# Shaping a minibinder for a TfoX N-terminal domain

How can a small helical protein hold on to a surface that is both positively charged and oily? The site on this target, a TfoX N-terminal domain-containing protein from Alphaproteobacteria, mixes methionines and aromatic rings with arginines and lysines, spread over strands and loops. All the structures and binding outcomes here come from computation, and none has been measured.

Target sequence: MAYDSGLVDWVVEALEPLGTVSQRRMMGGATLYLDDTIFALVVGDGLYFKADAESDARWDAAGCARFTYEAKGKVNTFNYRAAPDAVHDDADTMREWALLAVEAGRRAPPPRRKRGPAPKG

Starting 66-residue minibinder: GLRAKIREAEKRLGSEDGDDEAFNIAVEVREEGDKELLREFVALLRRNQDLFDSDIFEALYRLANN

Structure prediction before any mutation:
């Protein structure tokens, strides 16, 4: 286990009015979904929100760095943004930034999770 | 062995824990350095590509394909 489950619990609590937060474990951490839309990644003690070209200006203006990882001795990045510090102390702020990430997730094709029209047994 | 892990992991992709299992296998494949195992793992990722967010898929692919 390599991520802060208390951080995930805080995100779940703060976003409860907006929908059901679920998680898929990944990269030693977790990817977070609001209902069926991916919006965040938690790795270690870091929270990173999904961004895209449409939202980049907002994240850039707030000074939110892209998530990085090391592979083959090189630092690599993809377009998830470190959450502003204020989200950790204020549920309204958490919801505002999380919704920006959810909007980016809604613009992306959702990962396929279901195997048909009806729930399994 | 690792080849069996790859085949079994495919069954759980898209589940709550299956993606983390795929991440761990990518690290093992890279550490082994076996070209046939790498080819097998990449094929698994590609035939299941739509189960992943595109950023996450790319990260797995780059991690394994060193």

Each variant is compared with the parent sequence, meaning the best design up to that point. Mutations are always in the binder, and target residues are identified as such.

## 1. D20N

What happens when an aspartate in helix 2 becomes its neutral amide? With D20N, predicted binding is about the same, and the parent sequence is kept.

D20 forms a salt bridge with target R25, rests against target R25 and M26, and hydrogen-bonds to the target backbone at R25 and G28. N20 retains only a hydrogen bond to the backbone of target R25. The binder also shifts, losing some contacts elsewhere while G14 and N48 gain hydrogen bonds to target G116 and R113, respectively. The gains may offset the losses.

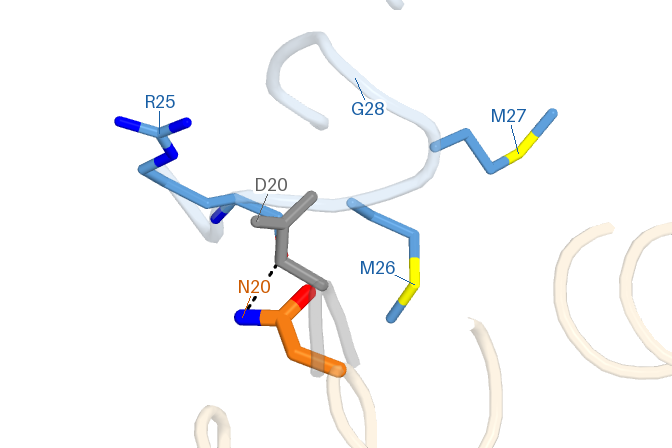
D20N near target R25, M26, M27 and G28, with the old side chain in gray, the new one in orange and target residues in blue. In every panel, a dashed line is a polar contact in that particular model; the discussion ignores those that don't recur across predictions.

## 2. R62G

How does the design respond to glycine in place of a helix 4 arginine? R62G is predicted to bind worse.

R62 donates a hydrogen bond to target N76, on a strand. Glycine has no side chain to do this, and its flexibility tends to destabilize helices. Either could matter, though the variant's position on the target is too uncertain to tell.

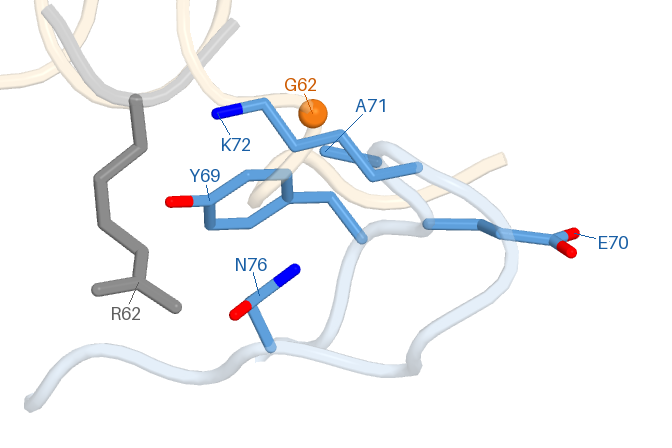
R62G laid onto the parent's pose, with target Y69, E70, A71, K72 and N76.

## 3. D55V

What if an aspartate early in helix 4 turns into valine? The modelled interaction gets weaker with D55V.

D55 pairs with target K50 while lying against target F78 and Y80. Valine might suit those rings, but it offers the lysine no opposite charge. No reliable bound arrangement emerges, so the missing salt bridge is a likely explanation rather than a demonstrated one.

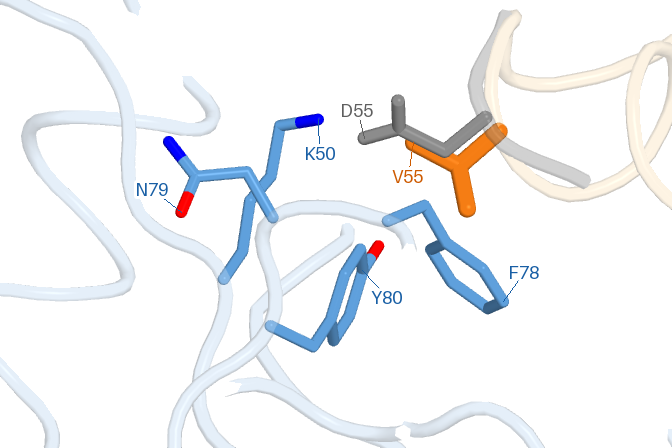
D55V superimposed on the parent's pose, beside target K50, F78, N79 and Y80.

## 4. D50V

And what does the same exchange do in helix 3? For D50V, the predicted effect is negative.

D50 engages target R112, in a basic loop, through a backbone hydrogen bond, close packing and a salt bridge. The variant cannot be placed with certainty, but valine's lack of charge plausibly loosens the hold on this loop.

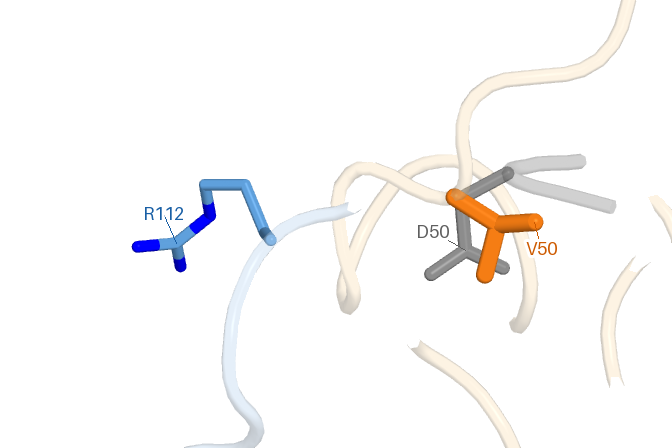
D50V and target R112.

## 5. F23I

How does isoleucine compare with phenylalanine in helix 2? F23I is expected to be a weaker binder.

The ring of F23 lies against target M27, and methionine is often a good partner for an aromatic face. Isoleucine is also hydrophobic, but shorter and branched, so it may fail to supply that broad surface. Its own contacts remain unresolved.

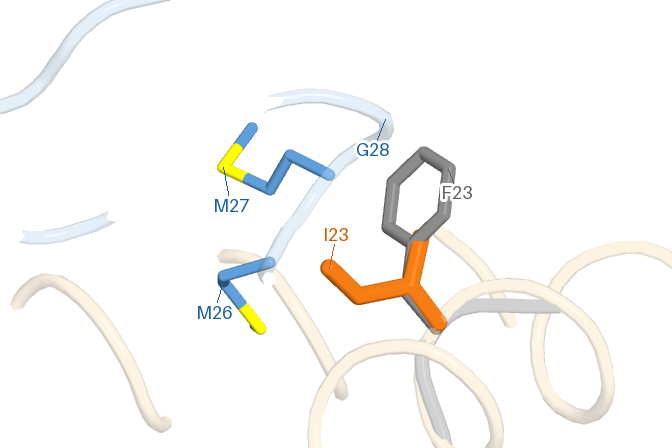
F23I overlaid on the parent's pose, with target M26, M27 and G28.

## 6. L63V

What comes of shortening a leucine late in helix 4? L63V is predicted to bind far better, and it becomes the parent sequence.

L63 has no consistent contact with the target, and V63 only grazes target N76 and F78. The wider change is a shift of the binder. G14 and S15 gain backbone hydrogen bonds to target G116 and R24, respectively, and E16 settles against target P117. Meanwhile, D50 gives up its packing and salt bridge with target R112, and L51 its hydrogen bond to target R24. The smaller side chain may let the binder seat differently, since valine's own contacts hardly explain so large a gain.

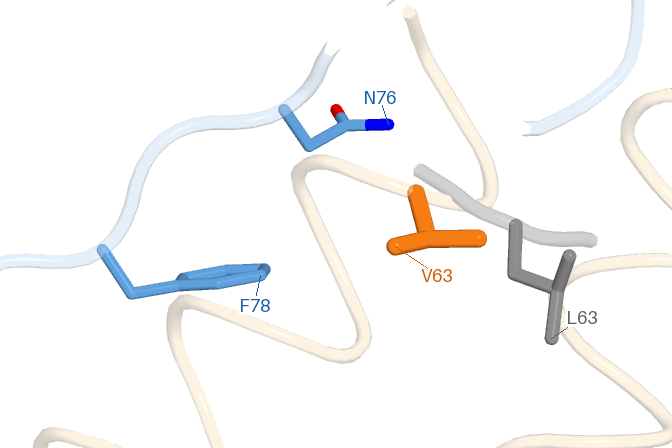
L63V alongside target N76 and F78.

## 7. D19Y

With V63 in place, what does tyrosine do at position 19 of helix 2? Predicted binding is much weaker for D19Y.

In the parent sequence, D19 forms salt bridges with target R24 and R115. Tyrosine removes the charge and adds a bulky ring, and the modelled complex becomes uncertain. This variant alone cannot separate lost attraction from crowding.

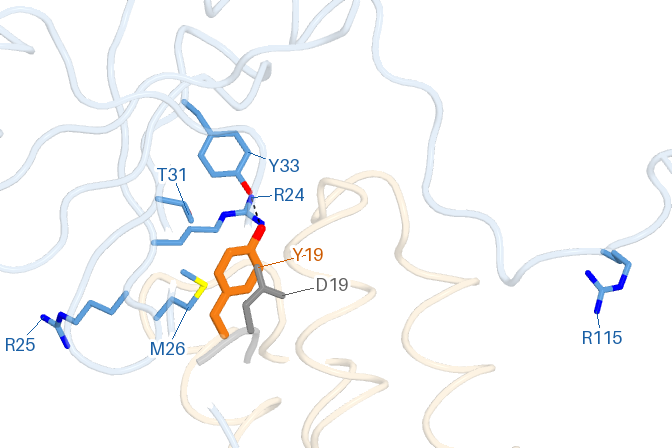
D19Y among target R24, R25, M26, T31, Y33 and R115.

## 8. L60I

Does it matter if a helix 4 leucine is exchanged for its isomer? It does: L60I is predicted to bind far worse.

L60 makes only glancing contact with target M26, which does not account for the size of the loss, and the variant has no dependable placement. Isoleucine branches closer to the backbone, so it might disturb the helix or its packing within the binder.

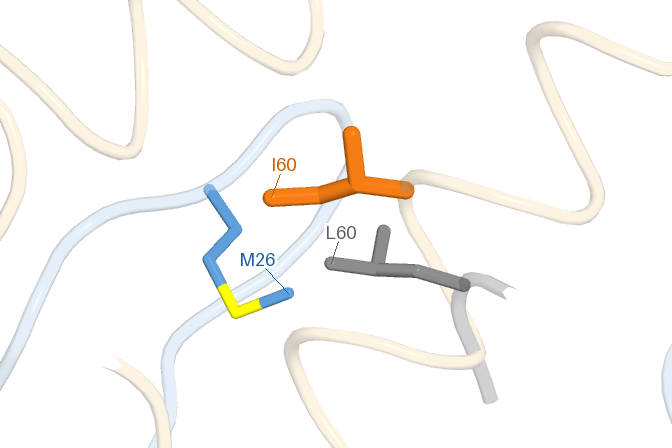
L60I next to target M26.

## 9. D19A

How does a small side chain fare at position 19? With D19A, the modelled interaction gets much weaker.

Alanine cannot reproduce the salt bridges from D19 to target R24 and R115, and again the bound arrangement is unclear. Because alanine is compact and comfortable in helices, crowding is an unlikely cause. Together, D19A and D19Y point to the lost negative charge.

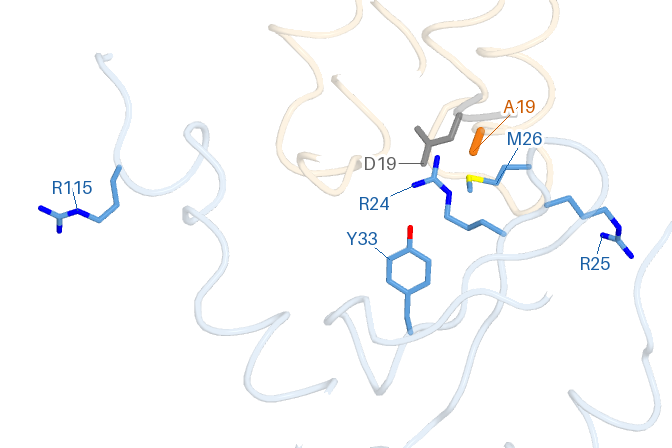
D19A with target R24, R25, M26, Y33 and R115.

## 10. R62F

What about an aromatic ring at position 62 in helix 4? R62F is expected to be a much weaker binder.

R62 now hydrogen-bonds to the backbone of target T77. Phenylalanine supplies bulk but no side-chain donor, and the prediction leaves its location in doubt. Since glycine also lost ground here, a long side chain able to donate hydrogen bonds seems to matter more than filling space.

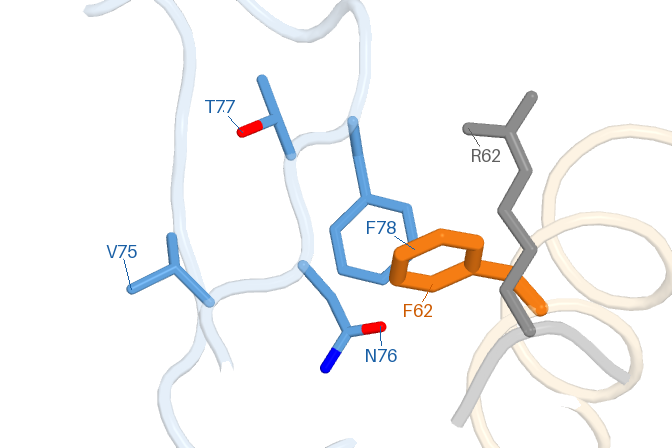
R62F laid onto the parent's pose, along target V75, N76, T77 and F78.

## 11. E16Q

What follows when a glutamate in the loop before helix 2 becomes glutamine? The predicted effect of E16Q is strongly negative.

Q16 preserves the backbone hydrogen bond to target R25 but no longer leans on target P117. Farther away, D50 loses a salt bridge with target R113, and D53 loses its packing against target Y33 and P111. The two side chains are similar in size, so the charge may help position the binder against this basic region, even without a salt bridge from E16 itself.

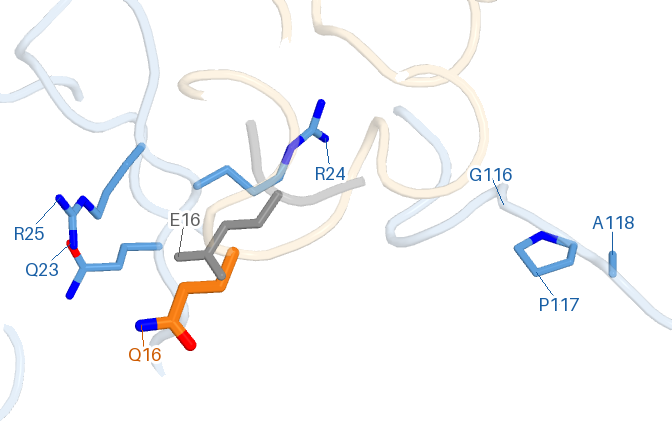
E16Q near target Q23, R24, R25, G116, P117 and A118.

## 12. S54W

How does tryptophan do in place of serine at the start of helix 4? S54W is predicted to bind much worse.

S54 just brushes target A108. Despite its size, W54 finds no lasting partner on the target, and E16 loses its contact with target P117. These modest changes leave the large drop mostly unexplained.

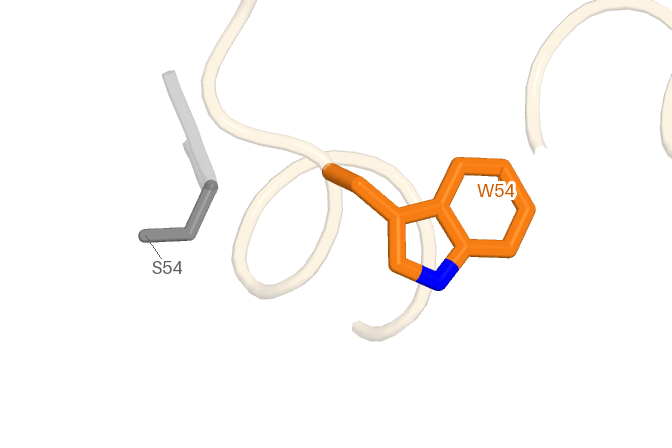
S54W with the parent binder laid onto the variant's pose, and no target residue near enough to be drawn.

## 13. R30V

What is the effect of replacing a helix 2 arginine with valine? Predicted binding is far weaker with R30V.

R30 hydrogen-bonds to the backbone of target A71 and stretches along target K72 and K74. Valine is short, nonpolar and less suited to a helix, so it may lack the reach or the chemistry for this patch. The variant gives no trustworthy complex in which to check.

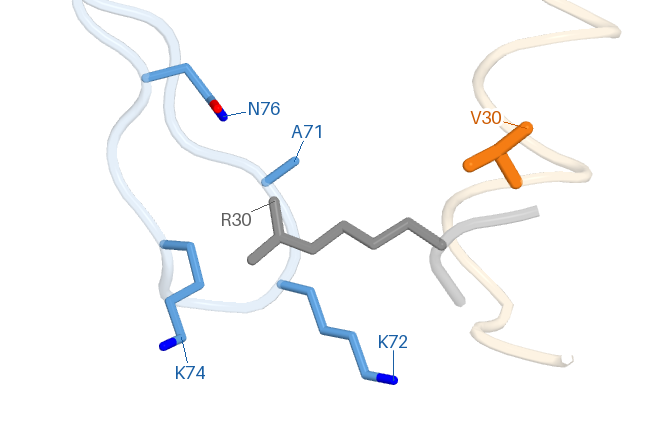
R30V superimposed on the parent's pose, with target A71, K72, K74 and N76.

## 14. F52R

What if the phenylalanine between helices 3 and 4 becomes arginine? F52R makes the modelled interaction much weaker.

F52 only skims target P111, so direct contact explains little, and where R52 would sit is uncertain. The ring may support the binder's own loop, or the added positive charge may be repelled by the target's nearby arginines.

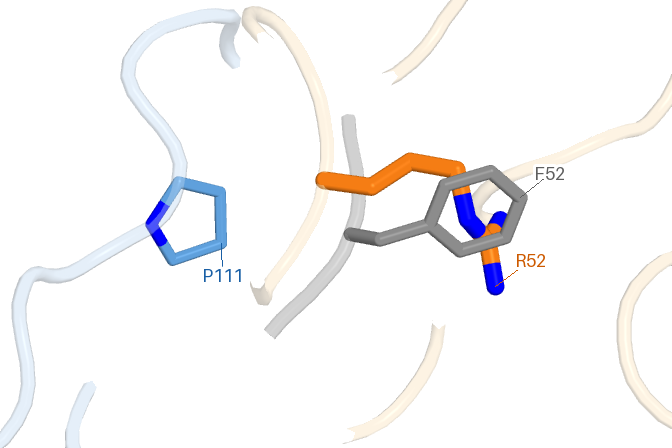
F52R beside target P111.

## 15. R30Q

How does glutamine fare at position 30? R30Q is expected to be a stronger binder, and the parent sequence now carries R30Q/L63V.

Q30 still lies against target K74, although arginine's contacts with target A71 and K72 are gone. Binder E31 takes up packing against target K72, and the backbone of N66 gains a hydrogen bond to target K74. Glutamine may succeed because it removes a positive charge beside the lysines while keeping the length and polarity that valine lacks.

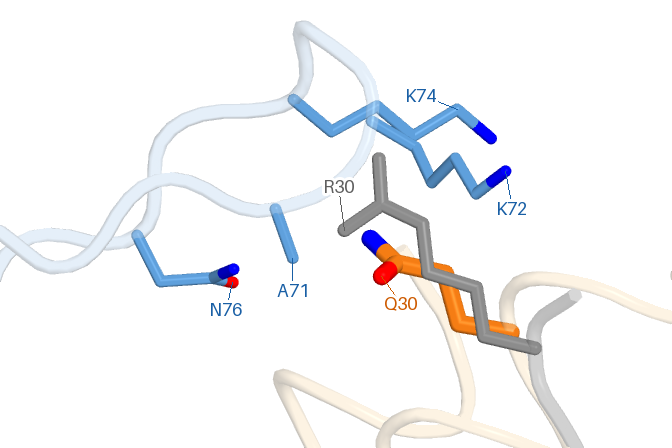
R30Q with target A71, K72, K74 and N76.

## 16. A59M

What happens when an alanine in the middle of helix 4 grows into methionine? The predicted effect of A59M is positive, and the mutation joins the parent sequence.

A59 contacts target F78, whereas M59 extends to target M26, F78 and Y80. R62 also comes to rest on target F78, although V63 and N66 lose their contacts with target N76. The flexible, nonpolar methionine probably fills this hydrophobic patch more completely than a methyl group can.

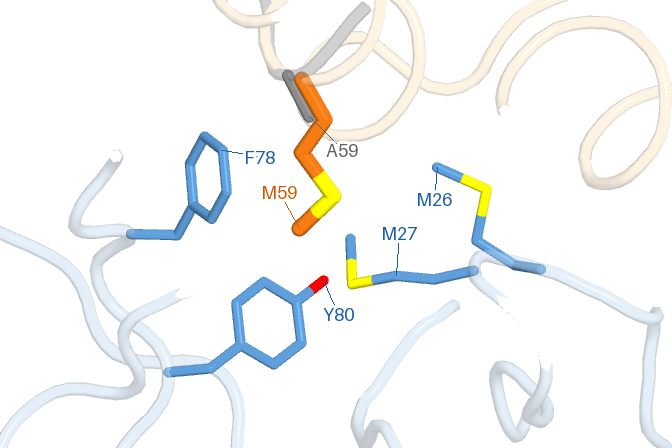
A59M among target M26, M27, F78 and Y80.

## 17. L60F

What does phenylalanine bring to the neighboring position 60? L60F is predicted to bind worse, so leucine stays.

F60 presses against target M26 more fully than L60 does. Q30 gains a hydrogen bond to the backbone of target A71, and V63 meets target Y69. However, S15 and E16 lose their backbone hydrogen bonds to target R24 and R25, and D53 loses packing with target Y33. Closer local contact appears to come at the expense of fit elsewhere. Taken with L60I, this suggests that leucine's shape matters.

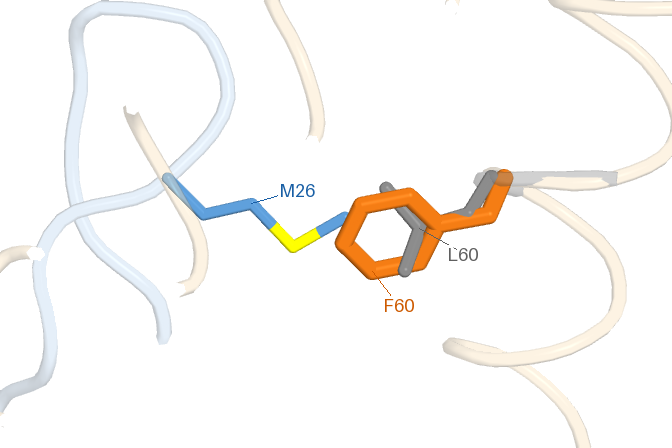
L60F and target M26.

## What this target wants from a binder

The best design overall is R30Q/A59M/L63V. It is predicted to bind far better than the start, and its interface is modelled with confidence.

Final sequence: GLRAKIREAEKRLGSEDGDDEAFNIAVEVQEEGDKELLREFVALLRRNQDLFDSDIFEMLYRVANN

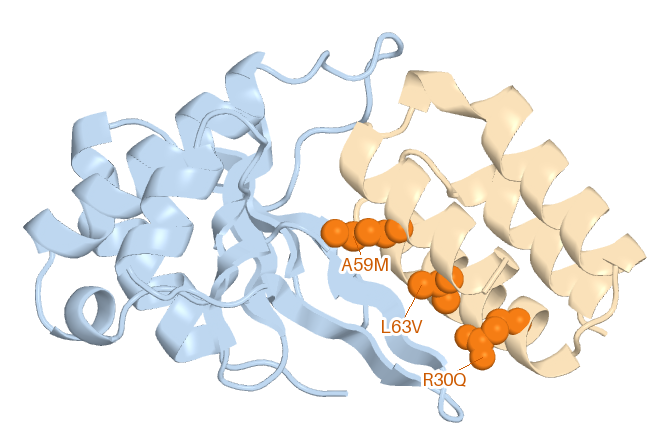
The whole final complex, with the target in pale blue, the binder in pale orange and the side chains of R30Q/A59M/L63V as orange spheres.

The predictions favor acidic side chains facing the target's basic regions, at binder positions 16, 19, 50 and 55. In the final complex, D50 pairs with target R113 and D55 with target K50, while D53, which was not varied, pairs with target R115. The backbones of S15, E16 and D20 hold target R24 and R25. Charge seems less important at position 20, where asparagine did about as well in the starting design.

Over target M26, M27, F78 and Y80, they favor nonpolar side chains of particular shapes: phenylalanine at binder position 23 and methionine at 59, with the unvaried I56 alongside. Leucine at 60 and valine at 63 are preferred despite making little direct contact. Along the target stretch from K72 to T77, long polar side chains do best, with neutral glutamine at binder position 30 and arginine at 62.

The predictions argue against neutralizing the favored acids, putting valine at 30 or isoleucine at 23 or 60, adding aromatic bulk at 54, 60 or 62, stripping position 62 to glycine, or replacing F52 with arginine. They also favor judging each mutation across the whole interface, because a closer contact in one place can accompany lost hydrogen bonds in another.